User: The target is the archaeal small ribosomal subunit protein uS8: MQHDTLSDALSSINNAARQGKTHAMISPTSDLVKNVLIQLQQLGYIGVFELVEDGQGGKFKVEVKPQINECQPIKPNFAVGNDEFEKWAKRYLPAQGFGEILVTTSQGVMTHSKARKEDVGGKLLGYVY
The starting nanobody is: QVQLQESGGGLVQAGSSLRLACAATGSTFNIRVMGWYRQAPGKQRGMVAIITSKGNPVYADSVKGRFTISRDNAKNTVYLQMNSLKPEDTATYYCHAGQYIDSGDIPGFIGYWGQGTQVTVSS

Structure prediction before any mutation:
Amino acid sequence: MQHDTLSDALSSINNAARQGKTHAMISPTSDLVKNVLIQLQQLGYIGVFELVEDGQGGKFKVEVKPQINECQPIKPNFAVGNDEFEKWAKRYLPAQGFGEILVTTSQGVMTHSKARKEDVGGKLLGYVY
Amino acid sequence: QVQLQESGGGLVQAGSSLRLACAATGSTFNIRVMGWYRQAPGKQRGMVAIITSKGNPVYADSVKGRFTISRDNAKNTVYLQMNSLKPEDTATYYCHAGQYIDSGDIPGFIGYWGQGTQVTVSS
Repeated sequence: MQHDTLSDALSSINNAARQGKTHAMISPTSDLVKNVLIQLQQLGYIGVFELVEDGQGGKFKVEVKPQINECQPIKPNFAVGNDEFEKWAKRYLPAQGFGEILVTTSQGVMTHSKARKEDVGGKLLGYVY
Repeated sequence: QVQLQESGGGLVQAGSSLRLACAATGSTFNIRVMGWYRQAPGKQRGMVAIITSKGNPVYADSVKGRFTISRDNAKNTVYLQMNSLKPEDTATYYCHAGQYIDSGDIPGFIGYWGQGTQVTVSS
């Protein structure tokens, strides 16, 4: 049995990108998954995504872009303060200034770069680069 | 452990071109990014260009259209073609490599740096 819906979604996107596919199908859907997809879209890692009816609660059909090198969940979802993001970026991202860590905060899902600018902490969700 | 060796720096006049190269040797498995940073006196080290093993480049705004990064994965070598050089490009250029290590604890990246090569652009 898989651990959680968001981890499965990020892994599905990563697998599609690694295989050179143009789309990933993500199920089940949730508000958290949707909000993460919005961040990935704003960052340019994915394109359009849409809800596709399948008789079982729907799926997100997500356009995957070739610029994704890696997209993975972070487990456990470490709670981090607003001054701890750099050390986690050095762990998960391959170079300074390249890639983003996705964070859920009291102000919503955002990138670690935005979370640092907004001076908020949160829980790590995953990374992309 | 990975060792990085830069070459190709020098003193040139504004408008000239230079090509930097950086070769990675040692335990070079899973080097997923290579690239260049630069540091001018009194400034912090800043990204110039990064390229992934898939060939996806990223550039600092100040060098877009003038610099081109490329990579030879078989030789673990990254190149920076620097055209239309300006005096503000004067800096020590450092090669960087990001190696992914899947250890038994927490997988992650180790960053490596070269010793740097000086590029000086006179007006």
Where do they meet?

Reply: Nanobody CDR1 pairs R32 with target E70 in a salt bridge and rests V33 on target P94 and F98. CDR2 meets target P66, I68, N69 and F98, while CDR3 lies along the target's R91 to A95 stretch. All structures and binding outcomes here are computed, not measured. Numbering is sequential along each chain, and each candidate is compared with the reference, the best design so far.

User: What verdict would you give N56S/F109L for binding the target?

Reply: Very unfavourable; predicted binding drops sharply. In the reference, nanobody N56 hydrogen-bonds to the target's P66 backbone, and F109 lies against target Y92, L93, P94 and Y129. Both side chains shrink, but the candidate has no reliable pose to show why it suffers.

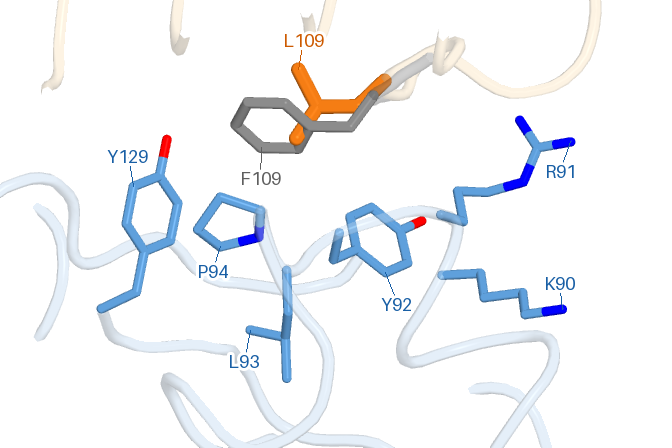
F109L near target R91 to P94 and Y129, with the old side chain gray, the new one orange and target residues blue. Throughout, dashed lines are the polar contacts of just the one model drawn; the text follows the consensus of the predictions, so the two can differ.

User: Is N56H/G98M/P107V a neutral change?

Reply: No, it's predicted to be highly detrimental. Nanobody G98 and P107 only graze the target, but replacing glycine and proline could reshape CDR3. With N56 also changed and no dependable complex, the cause stays open.

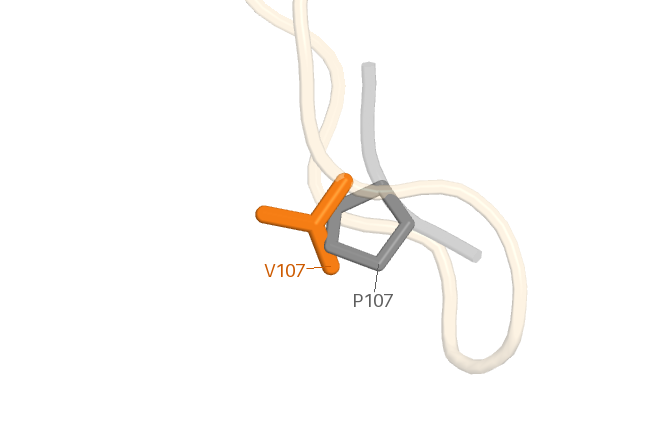
P107V laid onto the reference pose, with no target residue close enough to draw.

User: Is V33L/N56F predicted to bind more strongly?

Reply: No, it appears to bind more weakly. Leucine might crowd target P94 and F98, where valine sits, and phenylalanine cannot make N56's side-chain hydrogen bond. The pose is too uncertain to confirm either idea.

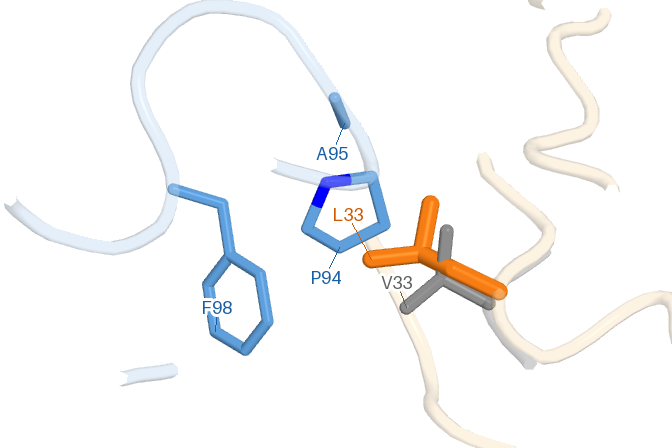
V33L beside target P94, A95 and F98.

User: What is the verdict on T52S/N56E/G98S?

Reply: Strongly unfavourable in the prediction, with no settled pose. Nanobody T52 hydrogen-bonds to target N69 and touches target N69 and F98. Serine keeps the hydroxyl but loses the methyl, though either accompanying substitution could be responsible.

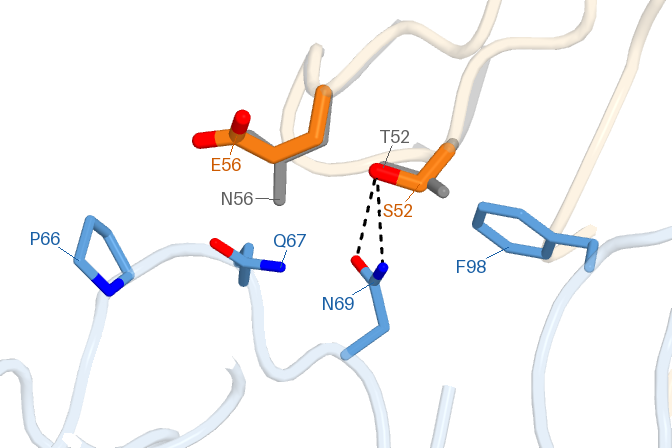
T52S/N56E near target P66, Q67, N69 and F98.

User: Is P107W/G108F neutral for binding?

Reply: No, it's expected to be detrimental. Both nanobody residues only brush target R91, and P107 also Y92. Large rings may disturb the CDR3 turn, but no trustworthy pose emerges.

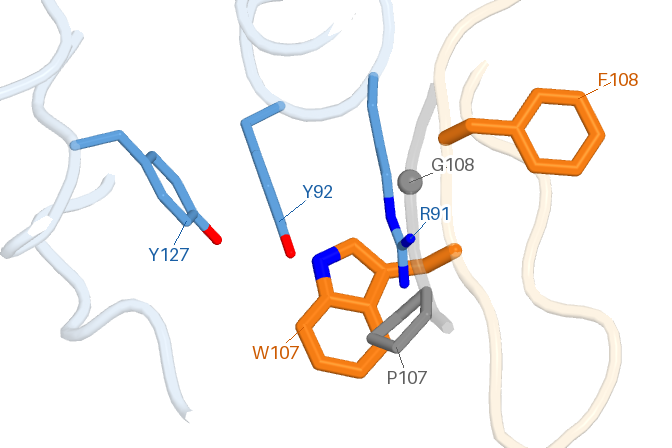
P107W/G108F near target R91, Y92 and Y127.

User: Does I106Y look like a stronger binder?

Reply: No, predicted binding is comparable. Tyrosine lies against target R91 as isoleucine does, and its backbone adds a hydrogen bond to that residue. The position seems to tolerate a ring without profiting. The starting design remains the reference.

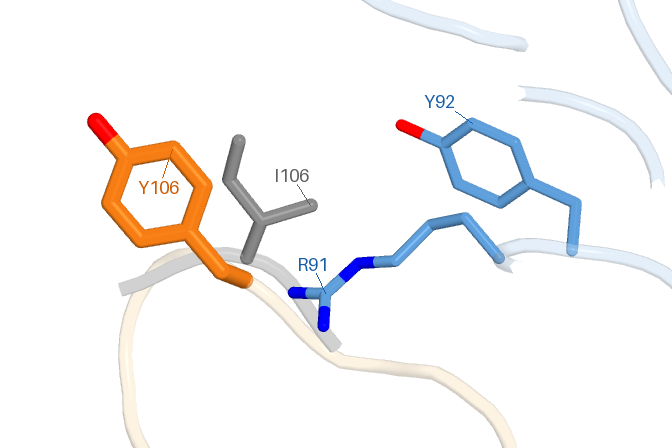
I106Y beside target R91 and Y92.

User: How would you judge Y100N/I106D?

Reply: Very unfavourable; modelled binding falls steeply, with no convincing pose. Aspartate might seem a match for target R91, but it gives up isoleucine's nonpolar surface. Nanobody Y100 has no consistent target contact, yet its loss could matter too.

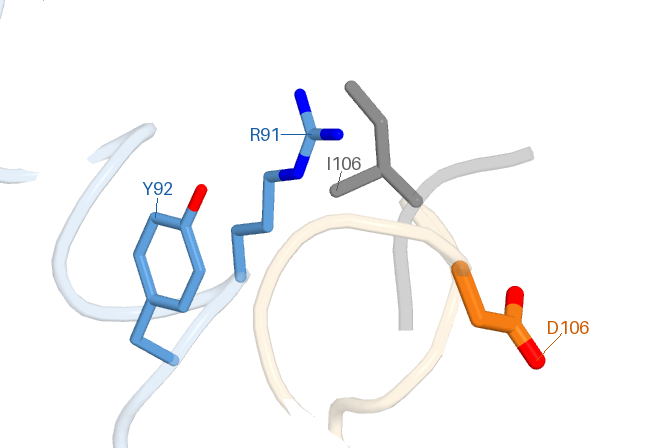
I106D near target R91 and Y92.

User: Is V58R/F109L a neutral change?

Reply: No, it's predicted to be highly beneficial, and becomes the reference. In CDR2, R58 keeps valine's contact with target F98 and hydrogen-bonds to the target's G97 backbone. L109 retains the backbone bond to target R91, but of phenylalanine's packing partners keeps only L93.

Elsewhere, nanobody R32 gains packing on target E70 and a hydrogen bond to target Y127, and N56 settles against target N69. Nanobody Y37 loses target Q96, and H96 loses its bond to target P94. F109L also appears in the poorly rated N56S/F109L, so context seems to matter, and neither substitution earns sole credit.

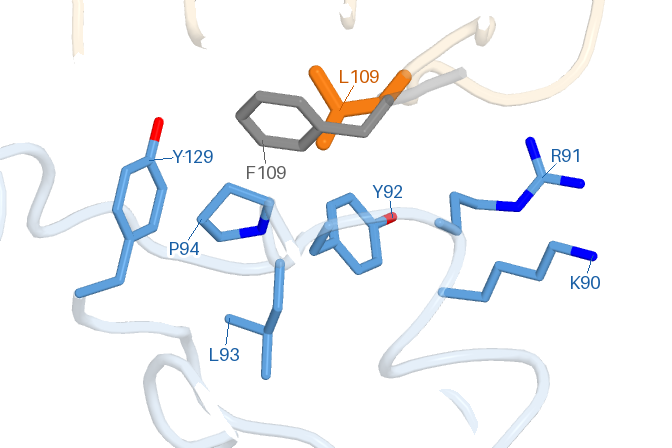
F109L beside target K90 to P94 and Y129.

User: Is G111H predicted to bind more strongly?

Reply: Yes, it appears to, and it is carried forward. Glycine makes no lasting contact from this CDR3 position, whereas histidine touches target K90 and hydrogen-bonds to its backbone, which probably explains the gain. Nanobody L109 shifts its packing from target L93 to R91.

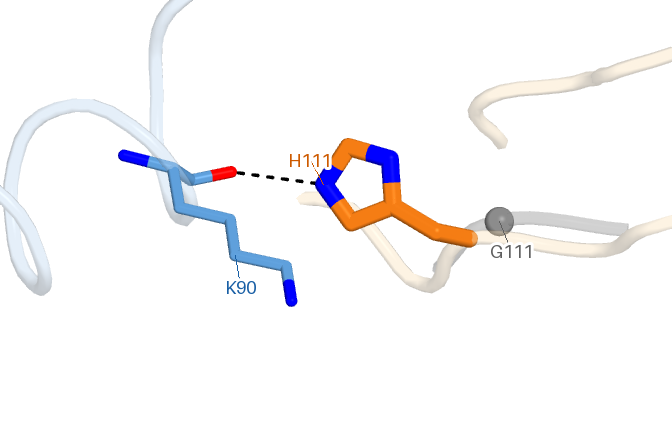
G111H beside target K90.

User: What verdict would you give R58P/I106S/G108S?

Reply: Very unfavourable; computed binding goes far down. In this reference, nanobody I106 nestles against target F78, W88 and R91, a surface serine is probably too small and polar to cover. Proline at 58, beside target F98, could also distort the nanobody's strand. Lacking a credible pose, the effects cannot be separated.

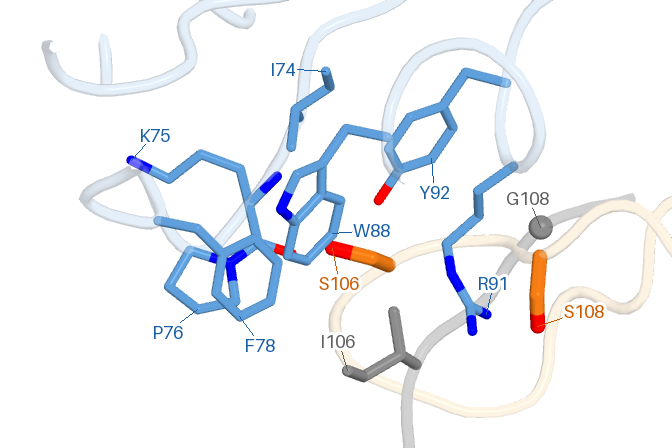
I106S/G108S laid onto the reference pose, near target F78, W88, R91 and Y92.

User: Is I50V/N56S/R58N neutral?

Reply: No, it's predicted to be beneficial, and is the new reference. All lie in CDR2. V50 keeps isoleucine's contact with target F98 and adds target A95, S56 hydrogen-bonds to target N69 where asparagine only rested against it, and N58 still touches target F98. Smaller side chains may seat this face better, though none is tested alone.

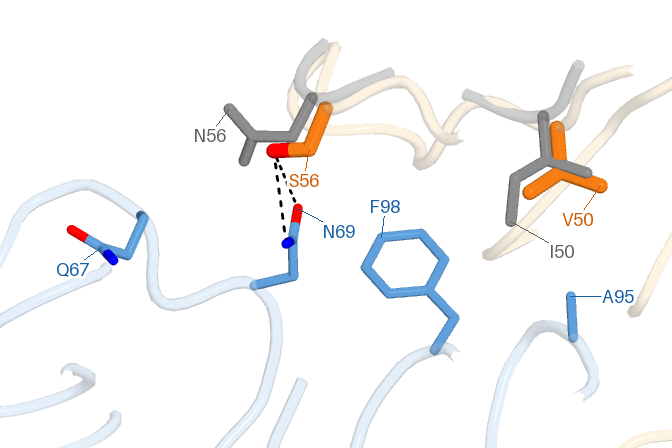
I50V/N56S near target Q67, N69, A95 and F98.

User: Should T52V/S56I bind more strongly?

Reply: No, it appears weaker in the prediction. V52 keeps threonine's packing and adds target P94, while I56 touches target Q67 and F98. Both lose their hydrogen bonds to target N69, however, and a new one from the nanobody's K54 backbone apparently doesn't compensate.

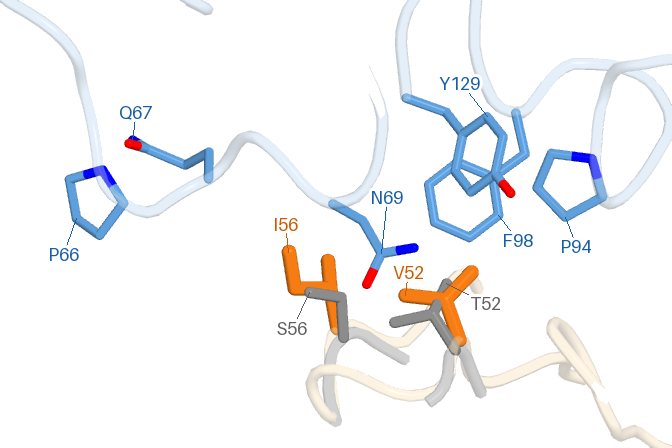
T52V/S56I near target Q67, N69, P94, F98 and Y129.

User: What is your verdict on R32L/Y100L?

Reply: Strongly unfavourable; expected binding plunges and the pose is unresolved. Leucine can supply neither R32's salt bridge to target E70 nor its hydrogen bond to target Y127. Nanobody Y100, which skims Y127, may share the blame.

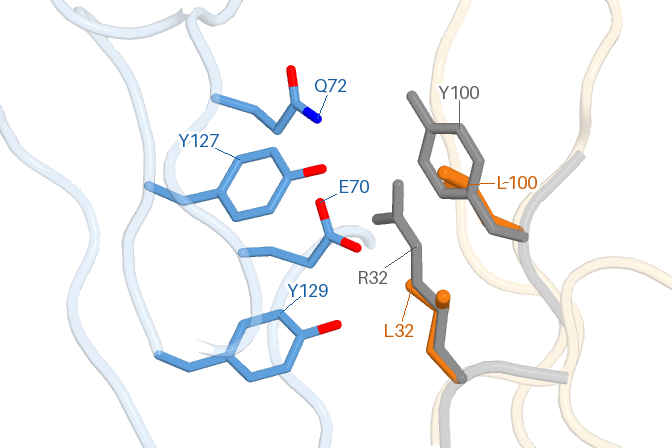
R32L/Y100L laid onto the reference pose, near target E70, Q72, Y127 and Y129.

User: Is R32H/P107D a neutral change?

Reply: No, it's predicted to be very detrimental, without a reliable pose. Histidine is shorter than arginine and mostly uncharged, so probably a poor partner for target E70. P107D also removes a CDR3 proline near target R91 and Y92, which clouds the cause.

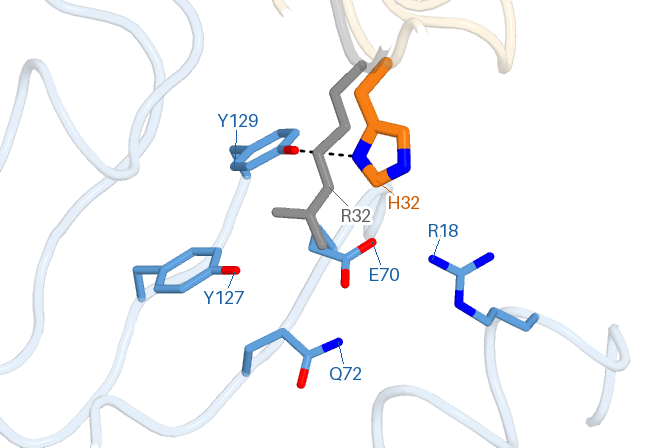
R32H near target E70, Q72, Y127 and Y129.

User: Is Y100V predicted to bind more strongly?

Reply: No, it appears far weaker. Tyrosine only grazes target Y127, and valine makes no stable contact. Yet nanobody R32 loses its packing on target E70 and its bond to Y127, suggesting that the ring helps position the arginine.

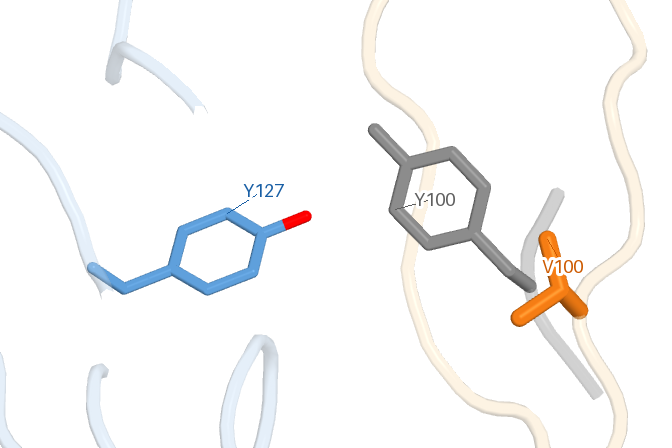
Y100V near target Y127.

User: How would you rate T52A/S56F?

Reply: Very unfavourable; predicted binding declines steeply. A52 still touches target N69 but leaves target F98 and Y129, while F56 lies against target Q67 and N69. Both hydrogen bonds to N69 vanish, as does nanobody K54's bond to the target's P66 backbone. These losses seem to outweigh a new backbone bond from nanobody P107 to target R91.

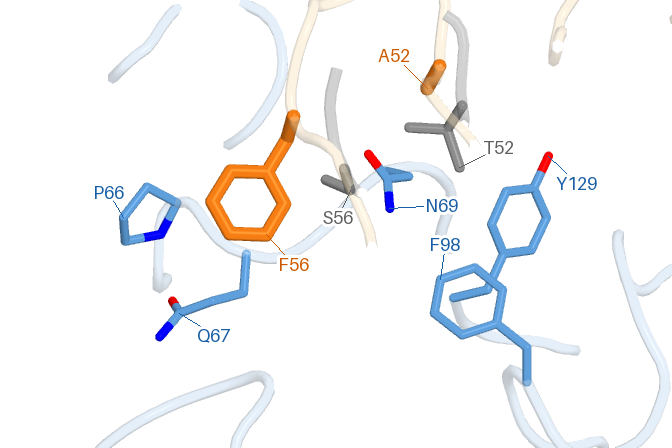
T52A/S56F near target P66, Q67, N69, F98 and Y129.

User: Is L109S neutral for binding?

Reply: No, it's highly detrimental in the model. Serine keeps the backbone bond to target R91 and adds one to the target's L93 backbone, but loses leucine's packing on R91. Nanobody V33 and Y37 regain target F98 and Q96 respectively, while V50 leaves target A95, and R32 loses its E70 packing and Y127 bond on the target. Nonpolar bulk here seems to help seat the wider interface.

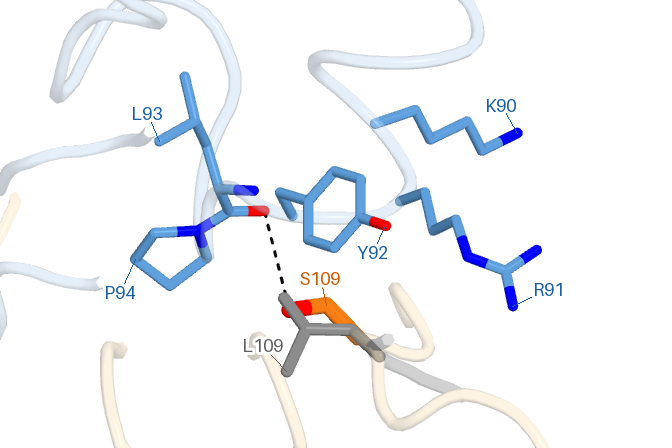
L109S beside target K90 to P94.

User: Does V50I/N58I appear to bind more strongly?

Reply: No, predicted binding is much weaker. I50 touches target P94 instead of A95 and F98, and I58 stays on F98. Nanobody T52 loses target F98 and Y129, although P107 gains a backbone bond to target Y92. Earlier references carry I50, so any crowding probably depends on the combination.

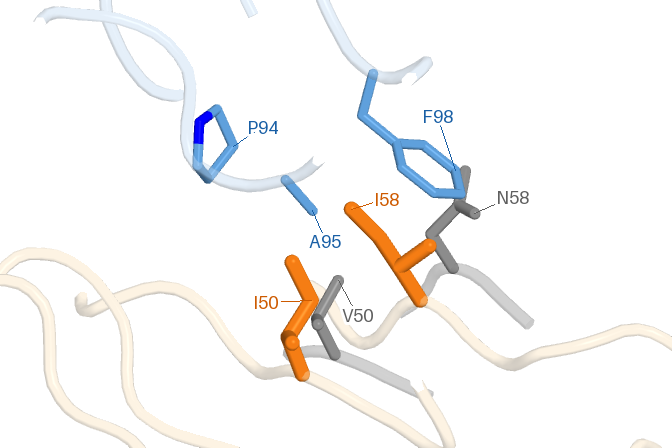
V50I/N58I near target P94, A95 and F98.

User: Which design comes out best?

Reply: The one carrying I50V/N56S/V58N/F109L/G111H, with a confidently modelled interface and predicted binding far above the start: QVQLQESGGGLVQAGSSLRLACAATGSTFNIRVMGWYRQAPGKQRGMVAVITSKGSPNYADSVKGRFTISRDNAKNTVYLQMNSLKPEDTATYYCHAGQYIDSGDIPGLIHYWGQGTQVTVSS

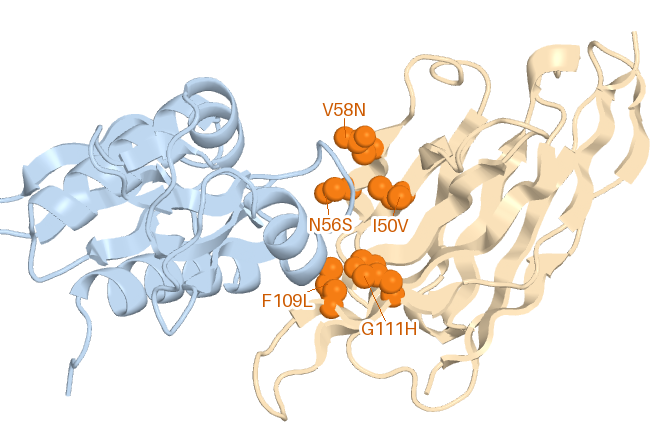
The final complex, with the target pale blue, the nanobody pale orange and side chains that differ from the start as orange spheres.

User: What does this target want from a binder?

Reply: The predictions favor arginine at nanobody position 32, facing target E70 and Y127, with tyrosine at 100 apparently supporting it. In CDR2, they favor small hydroxyl side chains at 52 and 56 for target N69, K54 for the target's P66 and I68 backbone, and V50 with N58 against target F98. Valine at 33 covers target P94. In CDR3, they favor substantial nonpolar side chains at 106 and 109 around target R91, and histidine at 111 for the target's K90 backbone.

They disfavor shrinking 100 to valine or 109 to serine. Candidates that replace R32, put nonpolar residues at 52 and 56, make 106 small and polar, or alter P107 or G108 also fare worse, although that evidence comes from combined substitutions.